# Minibinder mutants against a bacterial response regulatory domain-containing protein

The target is a bacterial response regulatory domain-containing protein.

Target sequence: MKKVLVVEDHPDMRELLIWQMELMGFLAIPARHAKEGIEKAIEEKPQLILMDIMMPGMDGWEATRVLRSKPETQDIPIVAATALFREPDLKNCLDAGCNDYIVKPFTFHELQGKVQSYMSSPGQPVQH

Starting binder sequence: SAEEVAEFRTQVEQLYLAAVAISEILDSNPGATAEDYAKVGRRFERVGEYRRELERLERELRQ

Folding the sequences together gives this model.
């Protein structure tokens, strides 16, 4: 079963994202904040990280930079979930090394499309 | 601040969309249980609570 790491600080949203990933047939690994997300990415070696950007403390694009700096995690696909469709925020996500983004609010079909596009190609090298 | 309230609005909308999606999947899944529906019902109730809080905050911004 393919693994998705879900990094989301809001408990209600985290639970619903986990449930949606399970309904898609994935093993969903929760993380409550960026540091836990980095630790679990190393430990679990997920095939995809769904990274919420707006988190207190270390935000999602800083977490992305940390993941890209580590050999263990630098190739894991990262999809950023962002609340705003502002050019500086999206540029920051891409500059930090995210593979893709999804803008809130998104539908289940939009989420499914993003997640499944990275799960159907396991082990492919990420171009940098 | 206005930005914080806008972010809260987006989060509440996202929670609603997720709950609706799960409810629709359960409706088409013959294995869905009464507990599954109870769980999604509690999420809809939580969204209602957040919507009321959001409306209060938005009114205060307009002062």
């Amino acid at each position: 079963m393919k693994k998705v790491l879900v990094v989301e600080d809001h408990p209600d949203m985290r639970e619903l994202l986990i449930w949606q990933m399970e309904l898609m047939g994935f093993l969903a690994i929760p993380a409550r904040h960026a540091k836990e997300g980095i630790e679990k990415a190393i430990e679990e070696k997920p095939q995809l990280i769904l990274m919420d950007i707006m988190m207190p403390g270390m935000d999602g694009w800083e977490a992305t930079r940390v993941l890209r700096s580590k050999p263990e995690t630098q190739d894991i696909p990262i999809v950023a979930a962002t609340a705003l469709f502002r050019e500086p925020d999206l540029k920051n996500c891409l500059d930090a090394g995210c593979n893709d983004y999804i803008v809130k609010p998104f539908t289940f079909h939009e989420l499914q499309g993003k997640v499944q596009s990275y799960m159907s190609s396991p082990g492919q090298p990420v171009q940098h | 601040s206005a930005e914080e309230v806008a972010e809260f609005r987006t989060q509440v909308e996202q929670l609603y969309l997720a709950a609706v999606a799960i409810s629709e999947i359960l409706d088409s899944n013959p294995g869905a249980t009464a507990e599954d529906y109870a769980k999604v019902g509690r999420r809809f109730e939580r969204v209602g609570e957040y919507r009321r809080e959001l409306e209060r905050l938005e009114r205060e911004l307009r002062q």

None of these binders has been made or assayed, so all structures and binding effects are predictions.

## 1. p.Gln11Phe

Gln11, on binder helix 1, only grazes target Glu8, His10, Met13 and Lys104. How does phenylalanine fare there?

Result: The replacement is predicted to be advantageous, and this mutant becomes the parent sequence. Phe11 rests against target His10 and Met13, while binder Tyr50 loses its packing against His10. The ring probably covers this partly nonpolar patch better than an amide does.

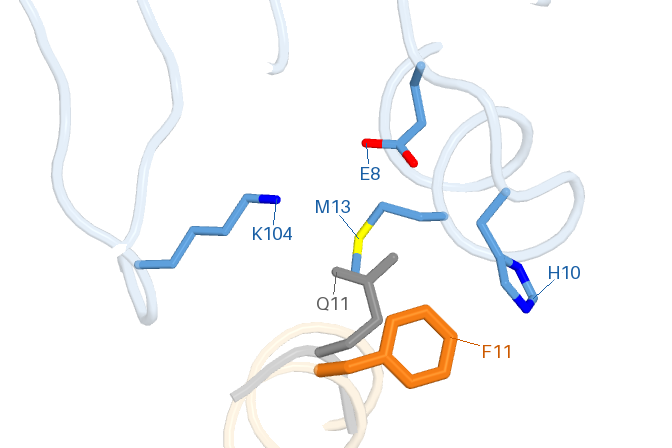
Binder p.Gln11Phe, with the old side chain gray, the new one orange, and target Glu8, His10, Met13 and Lys104 blue. These views use one predicted model apiece and draw its polar contacts as dashes; a bond that most other predictions lack is treated as absent in the text.

## 2. p.Phe11Lys

What if lysine replaces binder Phe11, which lies against target His10 and Met13?

Result: The mutant ranks far lower, so Phe11 stays. Lys11 touches target His10 and forms a salt bridge with Glu8, and binder Tyr50 regains His10. Losing the Met13 contact and placing a positive charge near target Lys104 likely outweigh these gains.

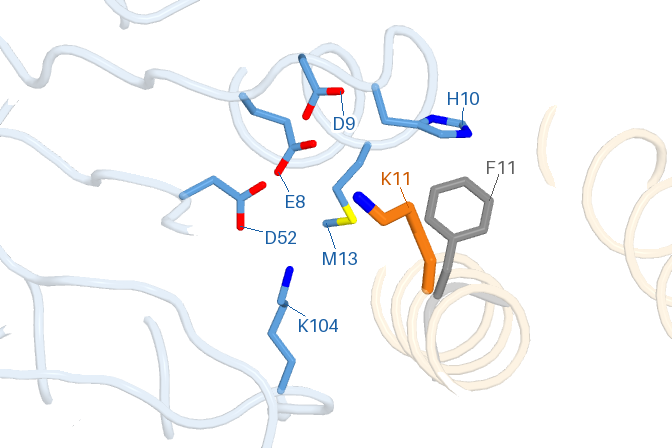
Binder p.Phe11Lys among target Glu8, Asp9, His10, Met13, Asp52 and Lys104.

## 3. p.Arg46Asn

Arg46, on binder helix 2, forms a salt bridge with target Asp12. What does neutral asparagine do here?

Result: It is predicted to be tolerated, without displacing the parent sequence. The shorter Asn46 hardly reaches Asp12, suggesting that this salt bridge contributes little.

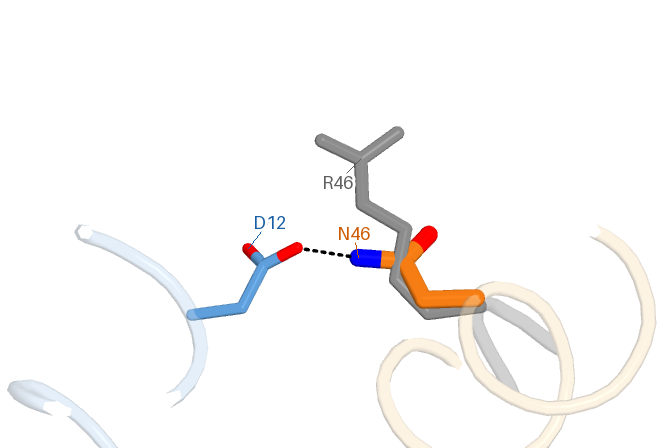
Binder p.Arg46Asn beside target Asp12.

## 4. p.Arg43Pro

Arg43, on binder helix 2, pairs its charge with target Asp12 and Glu15 and lies against Glu15 and Leu16. How does proline compare?

Result: Proline is inferior by the score and is dropped. Pro43 keeps only Leu16, which binder Ile22 now also touches. Lost polar contacts and proline's tendency to disrupt helices may both contribute.

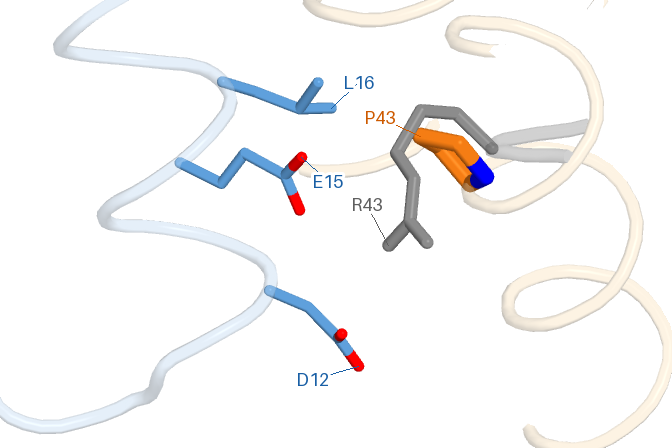
Binder p.Arg43Pro with target Asp12, Glu15 and Leu16.

## 5. p.Arg46Lys

What happens when lysine takes over from binder Arg46, the salt-bridge partner of target Asp12?

Result: The mutant ranks about level, and Arg46 remains. Lys46 keeps the charge but only brushes Asp12, again suggesting that the bridge is dispensable.

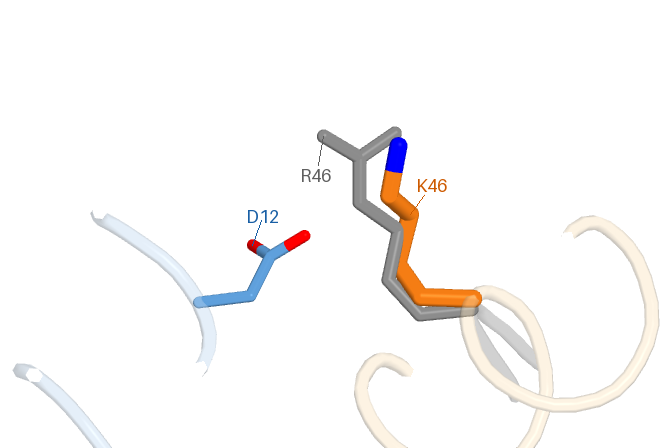
Binder p.Arg46Lys near target Asp12.

## 6. p.Gln14Ile

Gln14, on binder helix 1, sits against target Met13 and Phe106 and hydrogen-bonds to the Phe106 backbone. How does isoleucine fare?

Result: It is predicted to be severely damaging and is discarded. Ile14 retains only Met13, and binder Leu26 loses target Trp19. Isoleucine's side chain cannot hydrogen-bond, and its short, branched shape probably cannot reach Phe106 to compensate.

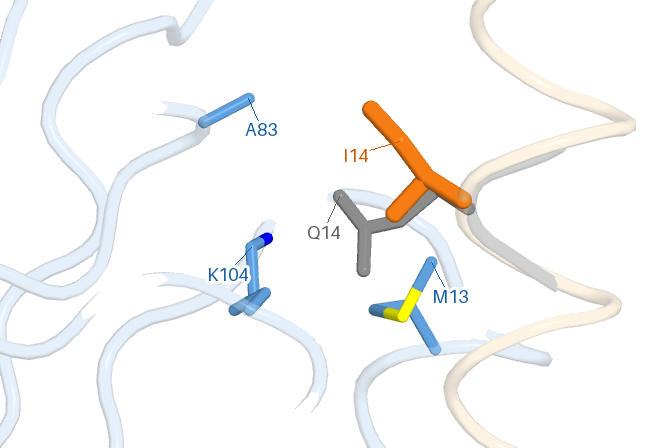
Binder p.Gln14Ile, with the old binder overlaid on the new pose, beside target Met13, Ala83 and Lys104.

## 7. p.Gln14Arg

What if arginine replaces binder Gln14 against target Met13 and Phe106?

Result: This mutant ranks far lower, so Gln14 stays. The binder cannot be placed reliably, leaving no trustworthy contacts to explain the result. A large positive side chain may be unwelcome near target Lys104.

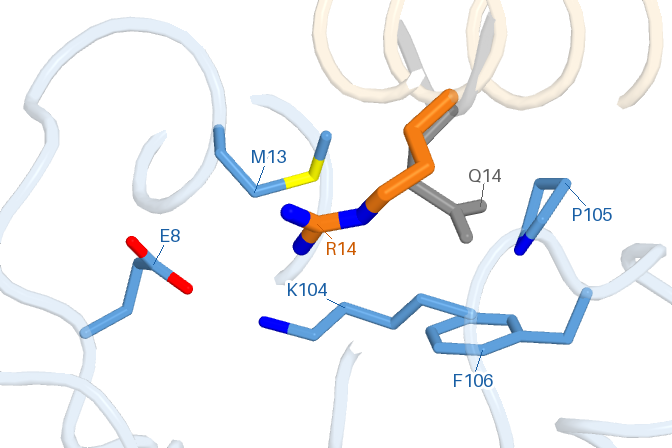
Binder p.Gln14Arg with target Glu8, Met13, Lys104, Pro105 and Phe106.

## 8. p.Gln14Met

Binder Gln14 touches target Met13 and Phe106, with a hydrogen bond to the latter's backbone. How does methionine compare?

Result: Methionine is predicted to be tolerated, though it is not adopted. Met14 contacts target Met13, Lys104, Pro105 and Phe106, while binder Leu17 loses Pro105. Broader packing by this flexible, uncharged side chain plausibly offsets the missing hydrogen bond.

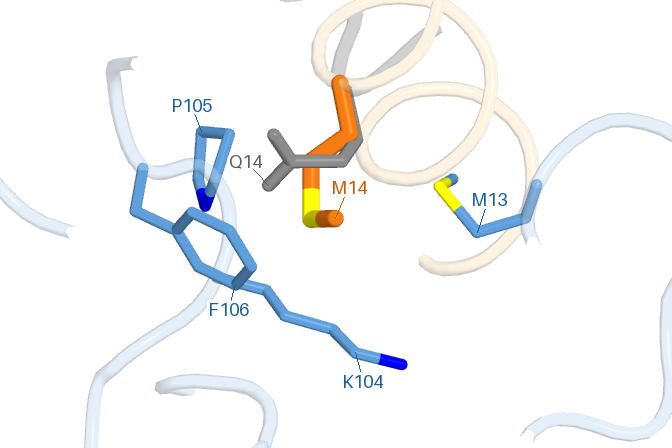
Binder p.Gln14Met among target Met13, Lys104, Pro105 and Phe106.

## 9. p.Arg46Glu

Binder Arg46 pairs with target Asp12. What does glutamate do in its place?

Result: The replacement is far inferior by the score and is rejected. Glu46 puts a negative charge near Asp12, while binder Asp36 gains contact with target Trp19. Since asparagine and lysine are tolerated, repulsion is a likelier cause than the lost bridge.

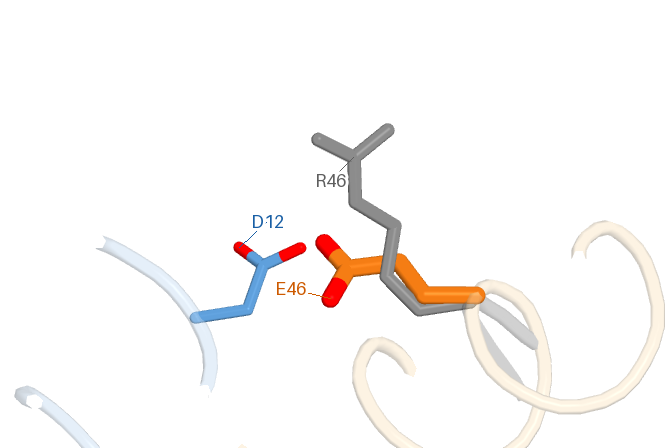
Binder p.Arg46Glu beside target Asp12.

## 10. p.Arg43His

Binder Arg43 forms salt bridges with target Asp12 and Glu15 and touches Leu16. What happens with histidine?

Result: The mutant ranks higher and becomes the parent sequence. His43 fits against all three residues and hydrogen-bonds to Glu15. Binder Lys39 gains packing and a salt bridge with Glu15, and binder Asp36 meets target Trp19. The compact ring may suit this surface while leaving room for Lys39.

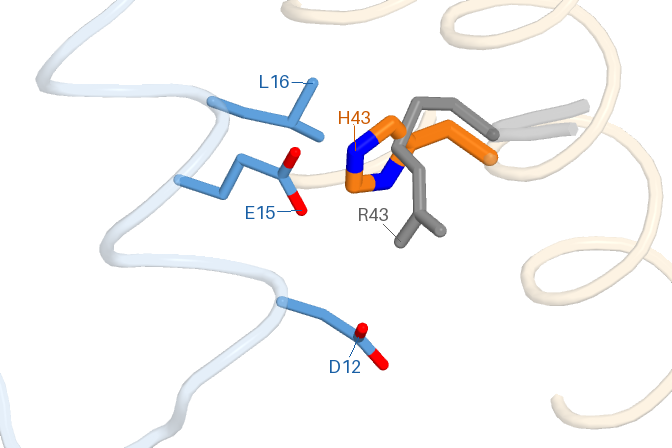
Binder p.Arg43His with target Asp12, Glu15 and Leu16.

## 11. p.Tyr50Ile

Tyr50, on binder helix 2, hydrogen-bonds to target Asp12. How does isoleucine perform?

Result: It is predicted to be damaging, so Tyr50 stays. Ile50 only skims target His10 and Asp12, and binder His43 loses its Asp12 contact and its hydrogen bond to target Glu15. Tyrosine's reach and hydroxyl probably help seat this helix.

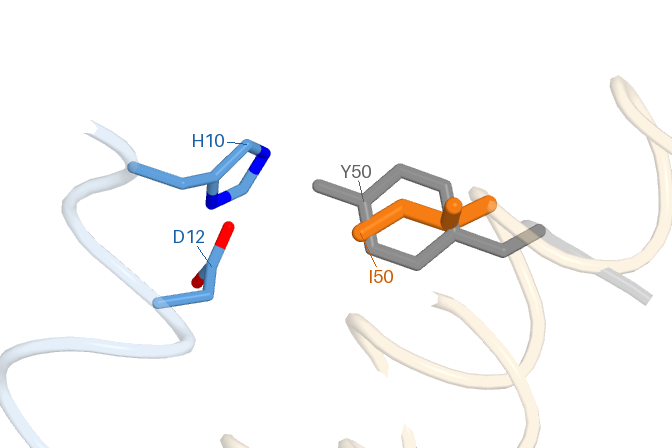
Binder p.Tyr50Ile near target His10 and Asp12.

## 12. p.Ile22Tyr

Ile22, on binder helix 1, lies against target Trp19, Gln20 and Leu23. What does tyrosine do here?

Result: The mutant ranks far lower and is set aside. Tyr22 keeps Trp19 and Leu23 but loses Gln20. Target Trp19 gains binder His43 but loses binder Leu26 and Asp36, and binder Lys39 stops packing against target Glu15. The bulky ring seems to disturb the fit around Trp19.

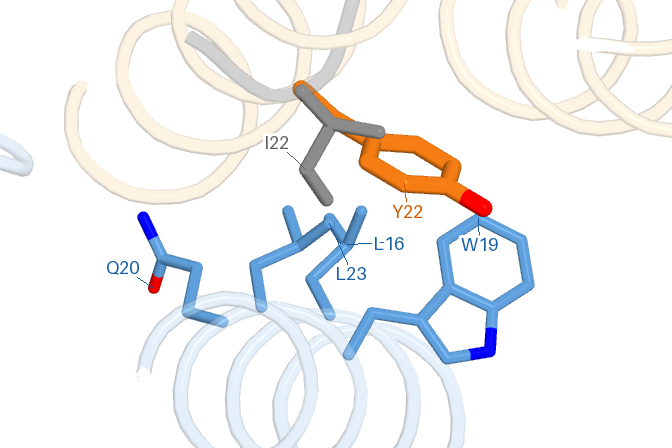
Binder p.Ile22Tyr among target Leu16, Trp19, Gln20 and Leu23.

## 13. p.Lys39Leu

Lys39, on binder helix 2, touches target Glu15 and Trp19 and forms a salt bridge with Glu15. How does leucine compare?

Result: The two are about equal by the score, and Lys39 remains. Leu39 touches both residues without the bridge, suggesting that nonpolar packing suffices here.

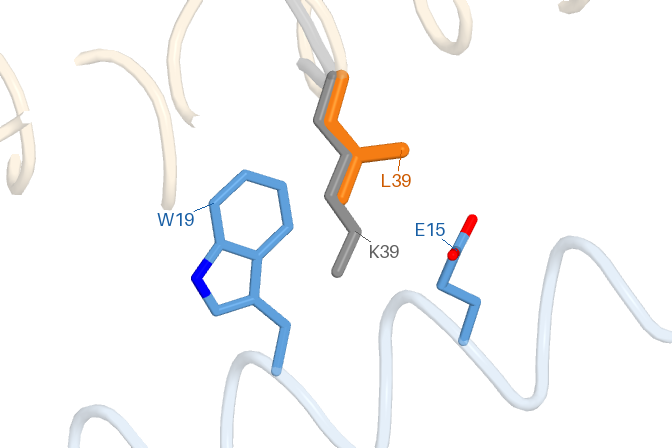
Binder p.Lys39Leu beside target Glu15 and Trp19.

## 14. p.Glu3Asp

Glu3, early in binder helix 1, has no consistent target contact in the parent sequence. What if it is shortened to aspartate?

Result: The replacement is predicted to be tolerated but is not carried forward. Asp3 also lacks a stable partner, which likely explains the similar ranking.

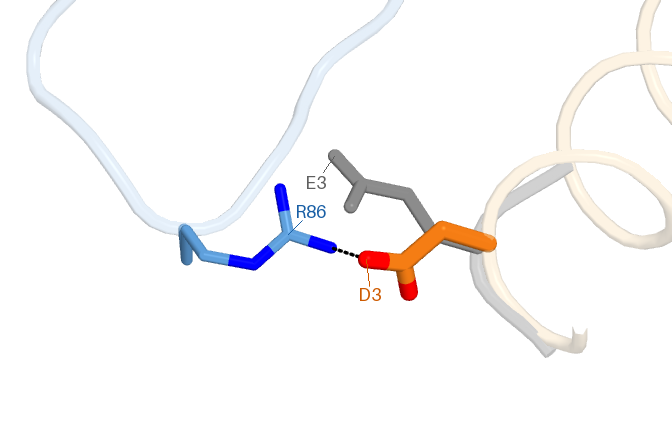
Binder p.Glu3Asp with target Arg86.

## 15. p.Ala18Ile

Ala18, on binder helix 1, rests on target Leu16. How does the larger isoleucine fare?

Result: The rank is essentially unchanged, and Ala18 stays. Ile18 reaches target Leu16, Leu17 and Gln20, and binder Gln14 gains target Pro105. However, binder Ile22 loses Gln20 and binder His43 loses target Asp12, so gains and losses may cancel.

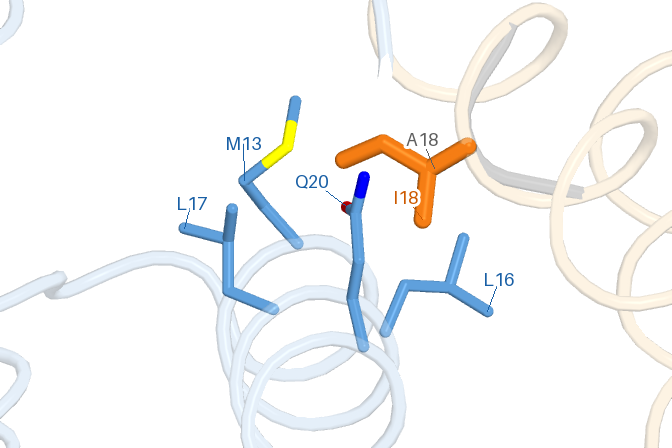
Binder p.Ala18Ile among target Met13, Leu16, Leu17 and Gln20.

## 16. p.Gln14Met

With His43 in the parent sequence, binder Gln14 still touches target Met13 and Phe106 and hydrogen-bonds to the Phe106 backbone. What does methionine do in this setting?

Result: It again ranks about level and is not adopted. Met14 contacts target Met13, Lys104, Pro105 and Phe106, apparently trading the hydrogen bond for packing.

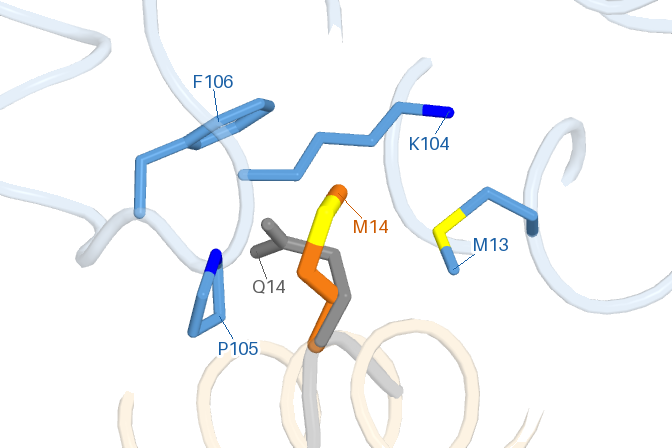
Binder p.Gln14Met beside target Met13, Lys104, Pro105 and Phe106.

## The best design

The best design carries p.Gln11Phe and p.Arg43His and ranks far higher than the start, with a confidently predicted interface.

Final binder sequence: SAEEVAEFRTFVEQLYLAAVAISEILDSNPGATAEDYAKVGRHFERVGEYRRELERLERELRQ

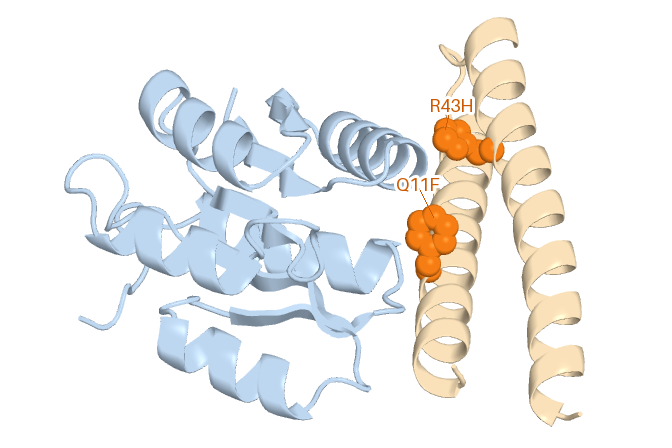
The whole final complex, with the target pale blue, the binder pale orange, and the changed binder side chains, Phe11 and His43, as orange spheres.

## What this target wants from a binder

On binder helix 1, the predictions favor uncharged side chains of suitable shape. These are phenylalanine at 11 against target His10 and Met13, unbranched glutamine or methionine at 14 against target Met13 and Phe106, and isoleucine at 22 against target Trp19, Gln20 and Leu23.

On binder helix 2, they favor hydrogen-bonding partners for the target's acidic residues: histidine at 43 for Glu15 and tyrosine at 50 for Asp12. The salt bridges from binder positions 39 and 46 each appear dispensable, while position 3 accepts aspartate and position 18 accepts isoleucine.

The predictions argue against a binder with positive charge at 11 or 14, isoleucine at 14, bulky tyrosine at 22, proline at 43, negative charge at 46, or isoleucine at 50.